# Tuning a nanobody against an Aeromonas FaeA/PapI family transcriptional regulator

The target is a FaeA/PapI family transcriptional regulator from Aeromonas.

Target sequence: MTTHQRTLQTERDILVFLTTRPGPATTADVSDAFNISLYKARYHLRQLVLAGVVQELSHGRGSATYWQCCCHN

Starting nanobody, numbered sequentially along the chain: QVQLVESGGGLVQAGGSLRLSCAASGRTFSDYDFAWFRQAPGKEREFVAAVKRDGSTDYADSVKGRFTISRDNAKNTVFLQMNSLKPEDTAVYYCAAPRGVLLGGGTVDEDYWGQGTQVTVSS

This is the structural model for those sequences.
């Protein structure tokens, strides 16, 4: 499996994680679930937003960013 | 406010090594996690490595085992040791730190970034 394929698999796994949750996840929730840094989690989550399958829910100063699947749209 | 300046880039043959430095100035260095990202022409910026305030590290799968990130709080400097370089490692390498949100994920648009340093790996 190539590095590109492993990256795509990681992003698919994150999407499944978001889909199976009862509500939005924080970046920390993804970081903990996949045992990756907050930077790595945020990178993958942003790639999913750019792909149009995840929504970023930012609440401004000092609040955690939340992420959710776009699957109910 | 944090200012980040990368250095140490250059031209190297495949299989070679380079050590990148990121000098951080402004606010307290010890309050920040740091990361390296890279961007090749025509491609999106990608995560390379991160080092937290507590010294713990994380790596992209493509560089694991070849690259080592570290920090020296006494020198306000973040390092990226790059070994076993490949042509696909060719990119502008950027140092980054979060702006205003330390945990729980701020937006990517609010990170501090350096100007970047070019790394070119010839075959």

Structures and outcomes alike are computed rather than measured, so every statement about binding is a prediction from a modeled interface.

## Step 1: D31R and D58N

The mutations D31R and D58N are disfavored by the calculation. In the starting nanobody, Asp31 of CDR1 has no steady contact, while Asp58 of CDR2 lies against target Ile36, Ser37 and Lys40 and hydrogen bonds to Ser37, including its backbone. The variant cannot be placed with confidence. Asparagine keeps aspartate's shape but loses its charge, which may matter beside a lysine, although Arg31 could also contribute. The starting design remains the current lead.

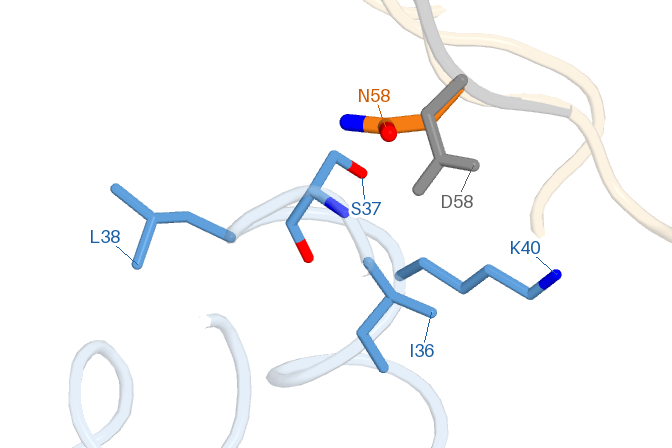
D58N laid onto the earlier pose near target Ile36, Ser37, Leu38 and Lys40, with the old side chain gray, the new one orange and target residues blue. These views use one predicted model apiece and draw its polar contacts as dashes; only those that persist from model to model count as bonds in the text.

## Step 2: Y59S and E110D

Together, Y59S and E110D are computed to be favorable. Binder position 59 in CDR2 hydrogen bonds to target Lys40 through its backbone, so the bond survives when tyrosine shrinks to serine. In CDR3, Glu110 has no steady partner, whereas the shorter Asp110 forms a salt bridge with target Arg61. That pairing may explain the gain, but neither mutation is tested alone. Both enter the current lead.

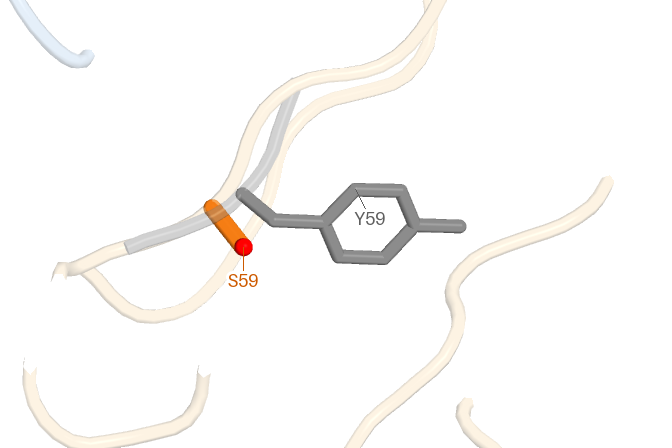
Y59S, with no target residue close enough to be drawn.

## Step 3: A50T and R99D

The calculation strongly disfavors A50T with R99D. Binder Ala50 rests against target Tyr39, and binder Arg99 sits near the like charge of target Arg61. Reversing that charge might be expected to help, yet no reliable pose emerges. The branched threonine may crowd Tyr39, or Asp99 may unsettle CDR3. Neither is kept.

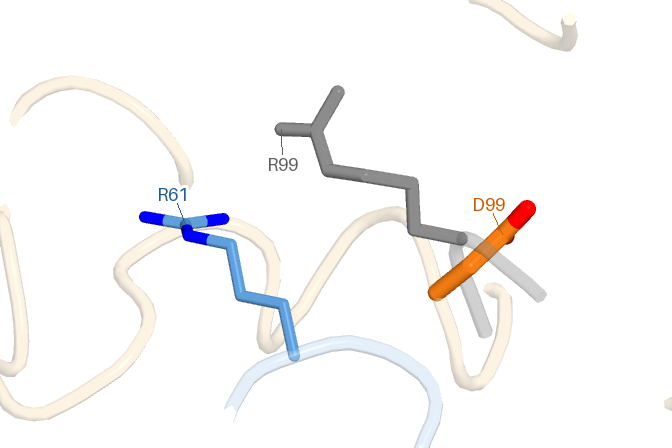
R99D laid onto the earlier pose, near target Arg61.

## Step 4: D58N and P98V

Pairing D58N with P98V is computed to be highly unfavorable, and the binding mode becomes uncertain. In the current lead, Asp58 bonds to target Ser37 and Pro98 of CDR3 leans on target Tyr39. Valine is also nonpolar, but lacks the ring with which proline restrains a loop. Either substitution could cause the loss, and the lead is unchanged.

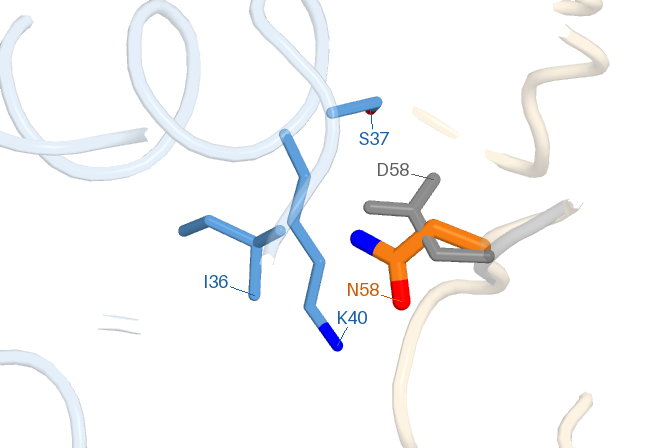
D58N on the earlier pose, beside target Ile36, Ser37 and Lys40.

## Step 5: D58N and A96G

D58N combined with A96G is strongly disfavored by the calculation. Binder Ala96, at the base of CDR3, only grazes target Tyr39; glycine removes its methyl group and loosens the backbone. The model finds no dependable arrangement. Since D58N has now fared poorly with different partners, suspicion falls on altering the carboxylate at target Ser37. The pair is discarded.

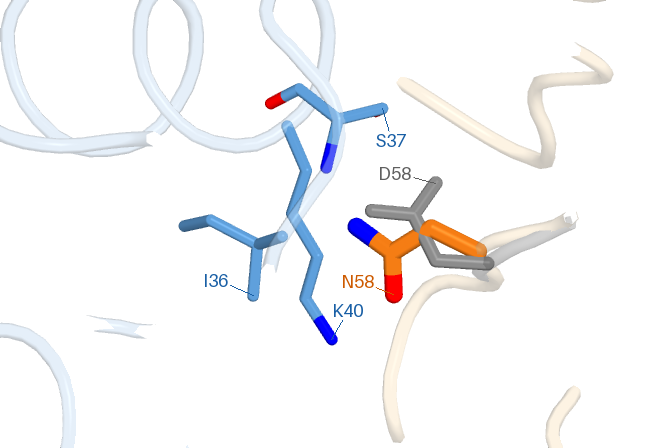
D58N superimposed on the earlier pose, with target Ile36, Ser37 and Lys40.

## Step 6: D58W and A96G

D58W with A96G is computed to be very unfavorable. Tryptophan puts a bulky ring where binder Asp58 meets target Ser37 and Lys40, and it cannot accept hydrogen bonds as a carboxylate does. No convincing complex results. Because Gly96 is present here as in step 5, its share of the loss remains unknown. The current lead stands.

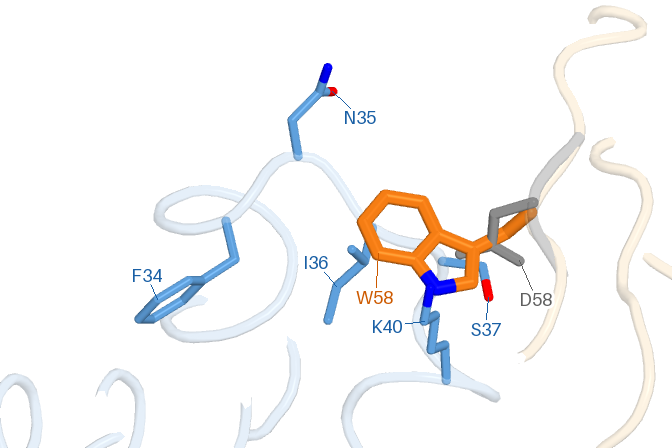
D58W laid onto the earlier pose, among target Phe34, Asn35, Ile36, Ser37 and Lys40.

## Step 7: G106S and V108L

The calculation is essentially indifferent to G106S and V108L. In CDR3, Gly106 brushes target Ala64 and Thr65, and Val108 brushes target Arg42. Afterward, Ser106 makes a backbone hydrogen bond to Arg42, and the longer Leu108 packs against the same residue. These added contacts bring no clear predicted gain, for reasons the contacts do not reveal. Neither mutation is carried forward.

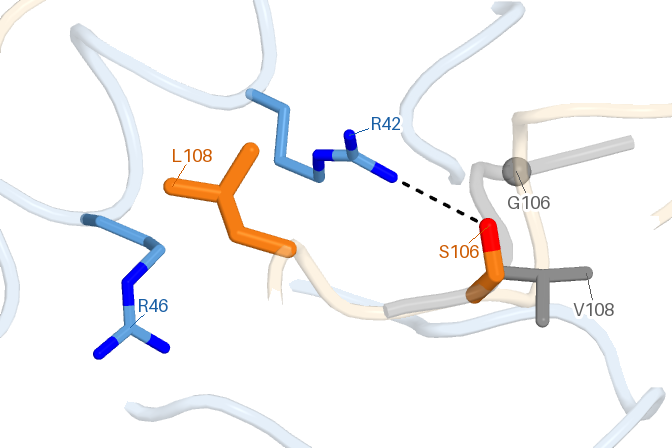
G106S and V108L near target Arg42 and Arg46, with the old binder laid onto the new pose.

## Step 8: P98I and G105H

P98I and G105H are heavily disfavored by the calculation. Binder Pro98 contacts target Tyr39, while Gly105 only skims target Ala64. Both proline and glycine have unusual backbone preferences, so replacing them with larger residues may reshape CDR3. The variant has no trustworthy pose and is set aside.

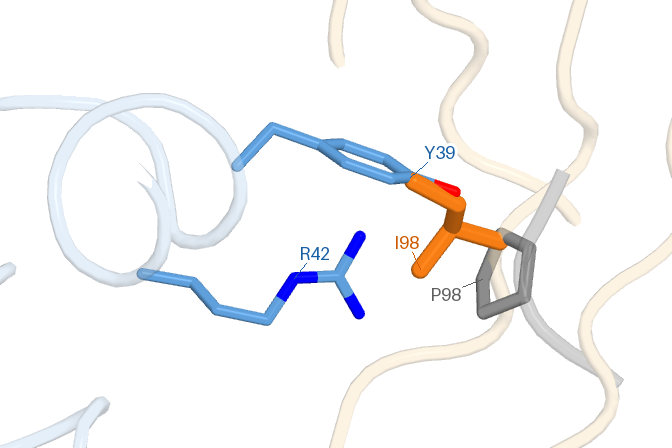
P98I on the earlier pose, beside target Tyr39 and Arg42.

## Step 9: F34L and D58S

A large unfavorable shift is computed for F34L with D58S. Binder Phe34 of CDR1 makes only glancing contact with target Tyr39, whereas Asp58 is closely engaged with target Ser37 and Lys40. Serine can hydrogen bond, but is shorter and uncharged, so it may be unable to stand in for aspartate. The pose is unresolved, leaving the role of Leu34 unclear. The lead stays as it is.

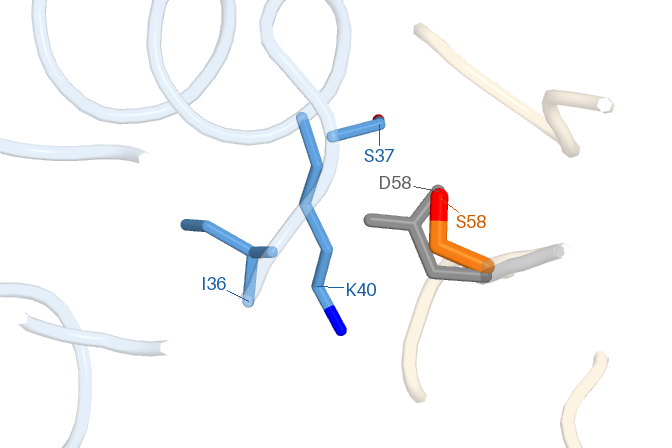
D58S laid onto the earlier pose, near target Ile36, Ser37 and Lys40.

## Step 10: F34R and V108I

F34R and V108I are strongly favored by the calculation. Binder Arg34 touches target Tyr39 as lightly as phenylalanine does, and Ile108 gives up valine's faint contact with target Arg42 without finding a steady replacement. These direct contacts do not explain the gain.

Elsewhere, binder Asp33 now packs against target Tyr39, Lys52 against Ser37 and Ser62 against Thr3, while binder Ala50 loses its packing on Tyr39. This suggests a small reseating of the nanobody, which cannot be credited to either mutation alone. Both join the current lead.

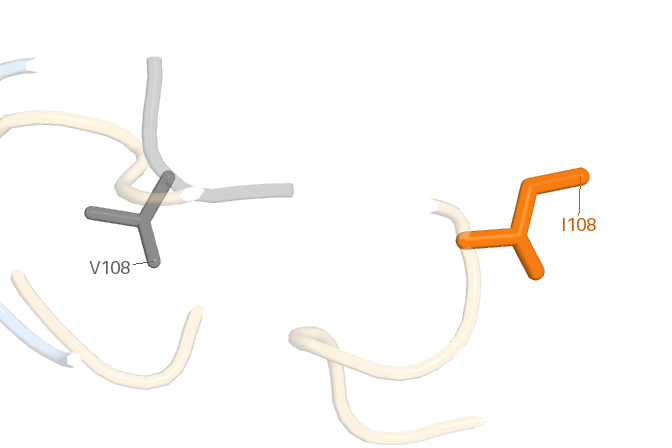
V108I with the old binder laid onto the new pose, and no target residue near enough to be drawn.

## Step 11: A96H and D111E

The combination of A96H and D111E is computed to be highly unfavorable. In the current lead, Ala96 and Asp111 both press on target Tyr39, and Asp111 forms a salt bridge with target Arg42. Histidine adds a ring, while glutamate keeps the charge but extends it farther. Either may overfill the space around Tyr39, though the variant's pose is too uncertain to tell. Both are dropped.

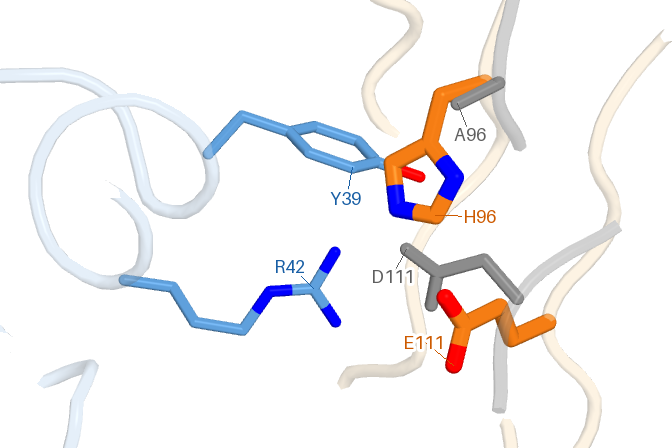
D111E and A96H on the earlier pose, with target Tyr39 and Arg42.

## Step 12: D33N and D58N

The calculation strongly disfavors D33N with D58N. Each removes a negative charge with little change in size: binder Asp33 borders target Tyr39, and Asp58 bonds to target Ser37 beside Lys40. No reliable complex is predicted. The result fits the earlier losses at position 58 and so says little about Asn33 itself. The lead is retained.

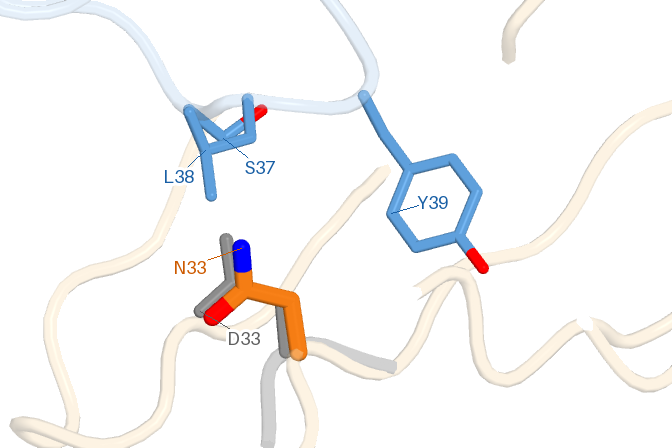
D33N laid onto the earlier pose, near target Ser37, Leu38 and Tyr39.

## Step 13: P98V and R99Q

P98V with R99Q is computed to be very unfavorable, and its placement is doubtful. Binder Arg99 has no steady target contact in the current lead, while Pro98 still rests on target Tyr39. Valine at 98 has now failed both with and without a mutation at 58, which points toward a need for proline without clearing Gln99. Neither is adopted.

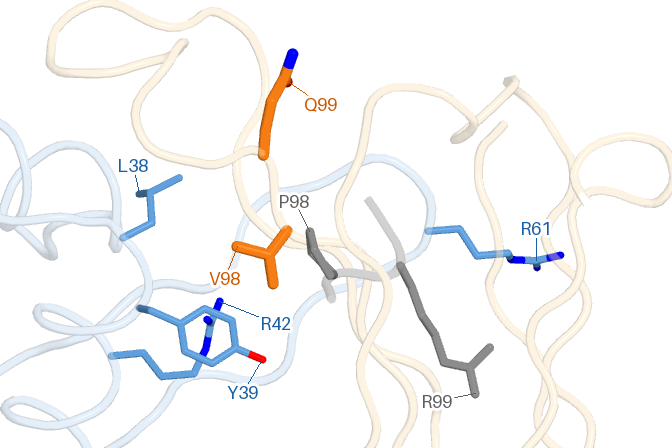
P98V and R99Q, with target Leu38, Tyr39, Arg42 and Arg61.

## Step 14: D33V and G106W

D33V and G106W are sharply disfavored by the calculation. Valine replaces the binder's carboxylate next to target Tyr39 with a branched nonpolar group. Binder Gly106 has no steady contact, but tryptophan may be too large for this part of CDR3, where serine was tolerated in step 7. With no credible pose, the causes cannot be separated. The current lead holds.

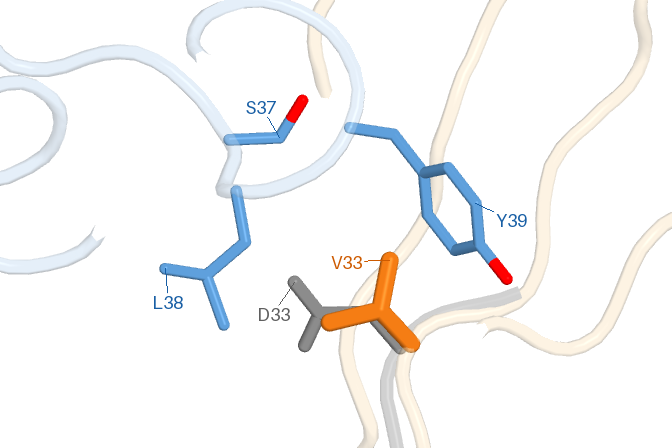
D33V on the earlier pose, beside target Ser37, Leu38 and Tyr39.

## Step 15: K52S and D110E

The calculation favors K52S with D110E. Binder Lys52 of CDR2 packs against target Ser37, which the smaller Ser52 only grazes, and binder Ser62 loses its contact with target Thr3. D110E restores the starting residue. Neither acid at 110 has a steady partner here, so the salt bridge from step 2 has not lasted.

The contacts offer no clear explanation for the gain, although removing a positive charge near a surface bearing target Lys40 and Arg42 may help. Both mutations pass into the current lead.

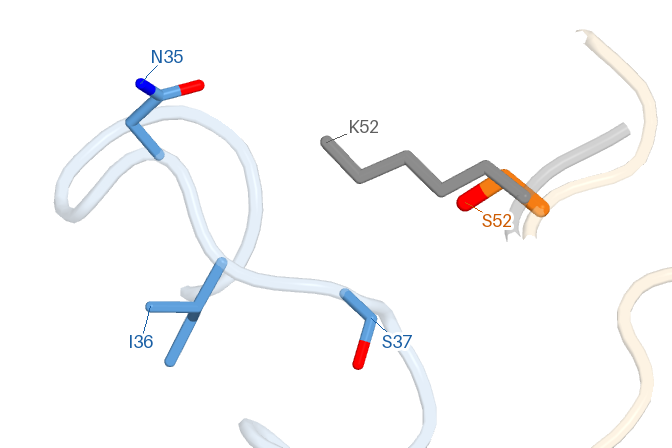
K52S beside target Asn35, Ile36 and Ser37.

## Step 16: P98F and D109L

P98F and D109L are computed to be strongly unfavorable. Leucine removes the like-charge pairing of binder Asp109 with target Glu56, and phenylalanine offers an aromatic partner for target Tyr39. Nevertheless, the model cannot settle on a pose. As with valine and isoleucine at 98, a nonpolar side chain apparently does not make up for proline, though Leu109 may also cost something. The lead is unchanged.

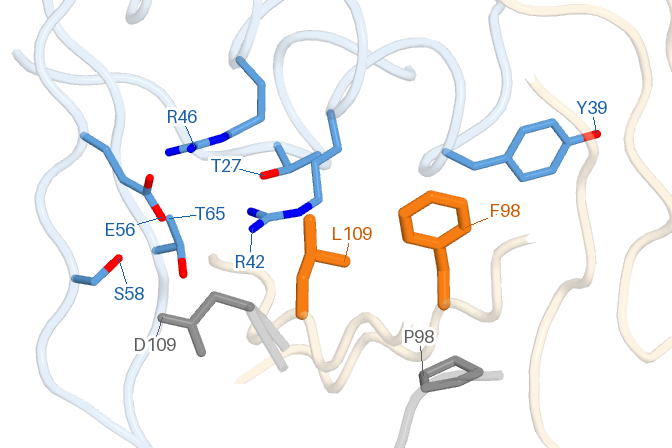
D109L and P98F, with target Thr27, Tyr39, Arg42, Arg46, Glu56, Ser58 and Thr65.

## Step 17: A35V and D111T

The calculation heavily disfavors A35V with D111T. Binder Ala35 sits against target Tyr39. Binder Asp111 packs on and hydrogen bonds to that tyrosine while forming its salt bridge with target Arg42. Threonine cannot supply the charge, and valine may crowd the ring. The predicted complex is unreliable, and neither mutation is kept.

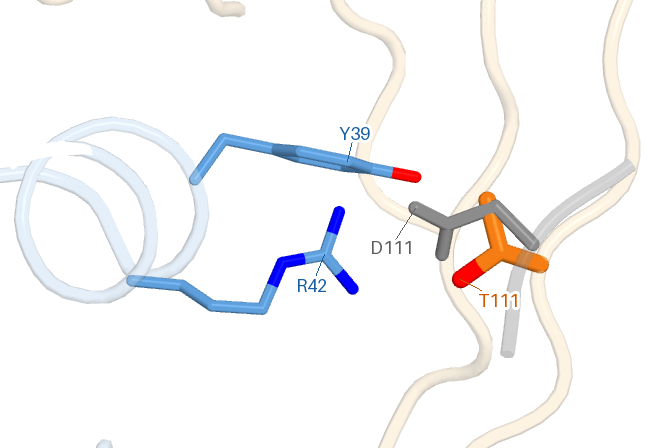
D111T laid onto the earlier pose, near target Tyr39 and Arg42.

## Step 18: D33G and L102V

D33G with L102V is computed to be highly unfavorable. Glycine removes the binder side chain that lies against target Tyr39, whereas Leu102 of CDR3 has no steady target contact to lose. The pose again becomes uncertain. Losing Asp33 is the more direct explanation, although valine could alter the loop. The current lead remains.

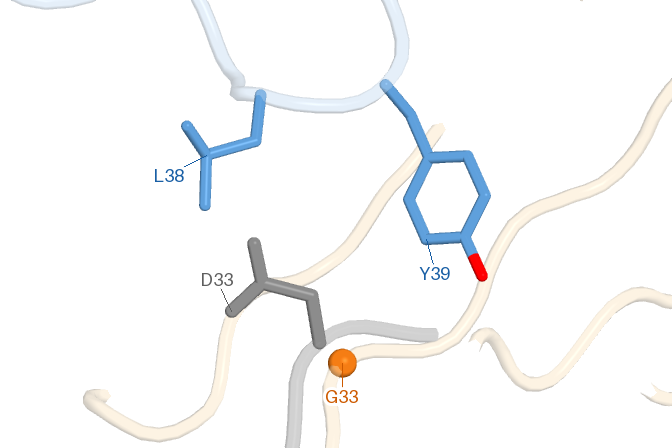
D33G on the earlier pose, with target Leu38 and Tyr39.

## The resulting design and what the target wants

The best design is the lead from step 15, which carries F34R, K52S, Y59S and V108I. It is strongly favored over the starting nanobody by the calculation, and its interface is predicted with confidence.

Final sequence: QVQLVESGGGLVQAGGSLRLSCAASGRTFSDYDRAWFRQAPGKEREFVAAVSRDGSTDSADSVKGRFTISRDNAKNTVFLQMNSLKPEDTAVYYCAAPRGVLLGGGTIDEDYWGQGTQVTVSS

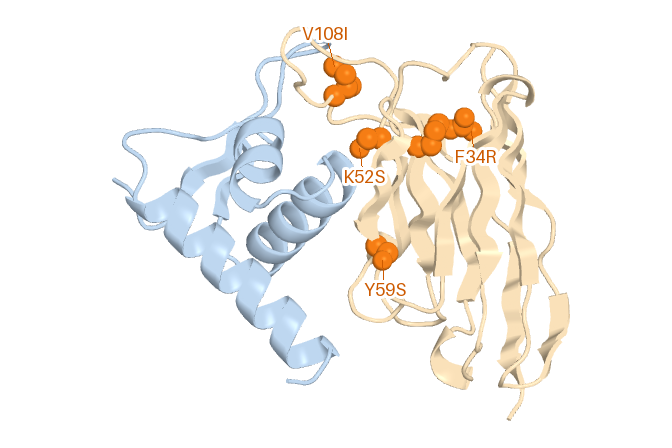
The final complex, with the target pale blue, the binder pale orange and side chains that differ from the start as orange spheres.

The predictions favor a close fit around target Tyr39, provided by binder Asp33, Ala35, Phe37, Phe47, Ala50, Ala96, Pro98 and Asp111. Small side chains appear to suit 35, 50 and 96, proline suits 98, and aspartate suits 33. Framework Glu46 and Phe47 also cover target Tyr43.

Precisely placed acids serve the neighboring polar residues. Binder Asp58 hydrogen bonds to target Ser37, Asp61 pairs with target Lys40, and Asp111 pairs with target Arg42. Binder position 59 reaches Lys40 through its backbone, so serine suffices there.

The predictions argue against enlarging the alanines around Tyr39 or replacing Pro98, Asp33, Asp58 or Asp111, even conservatively. These are inferences from paired mutations, best supported at 58 and 98. The favored steps instead change positions outside this core, with no need for extra direct contact from the residues finally retained.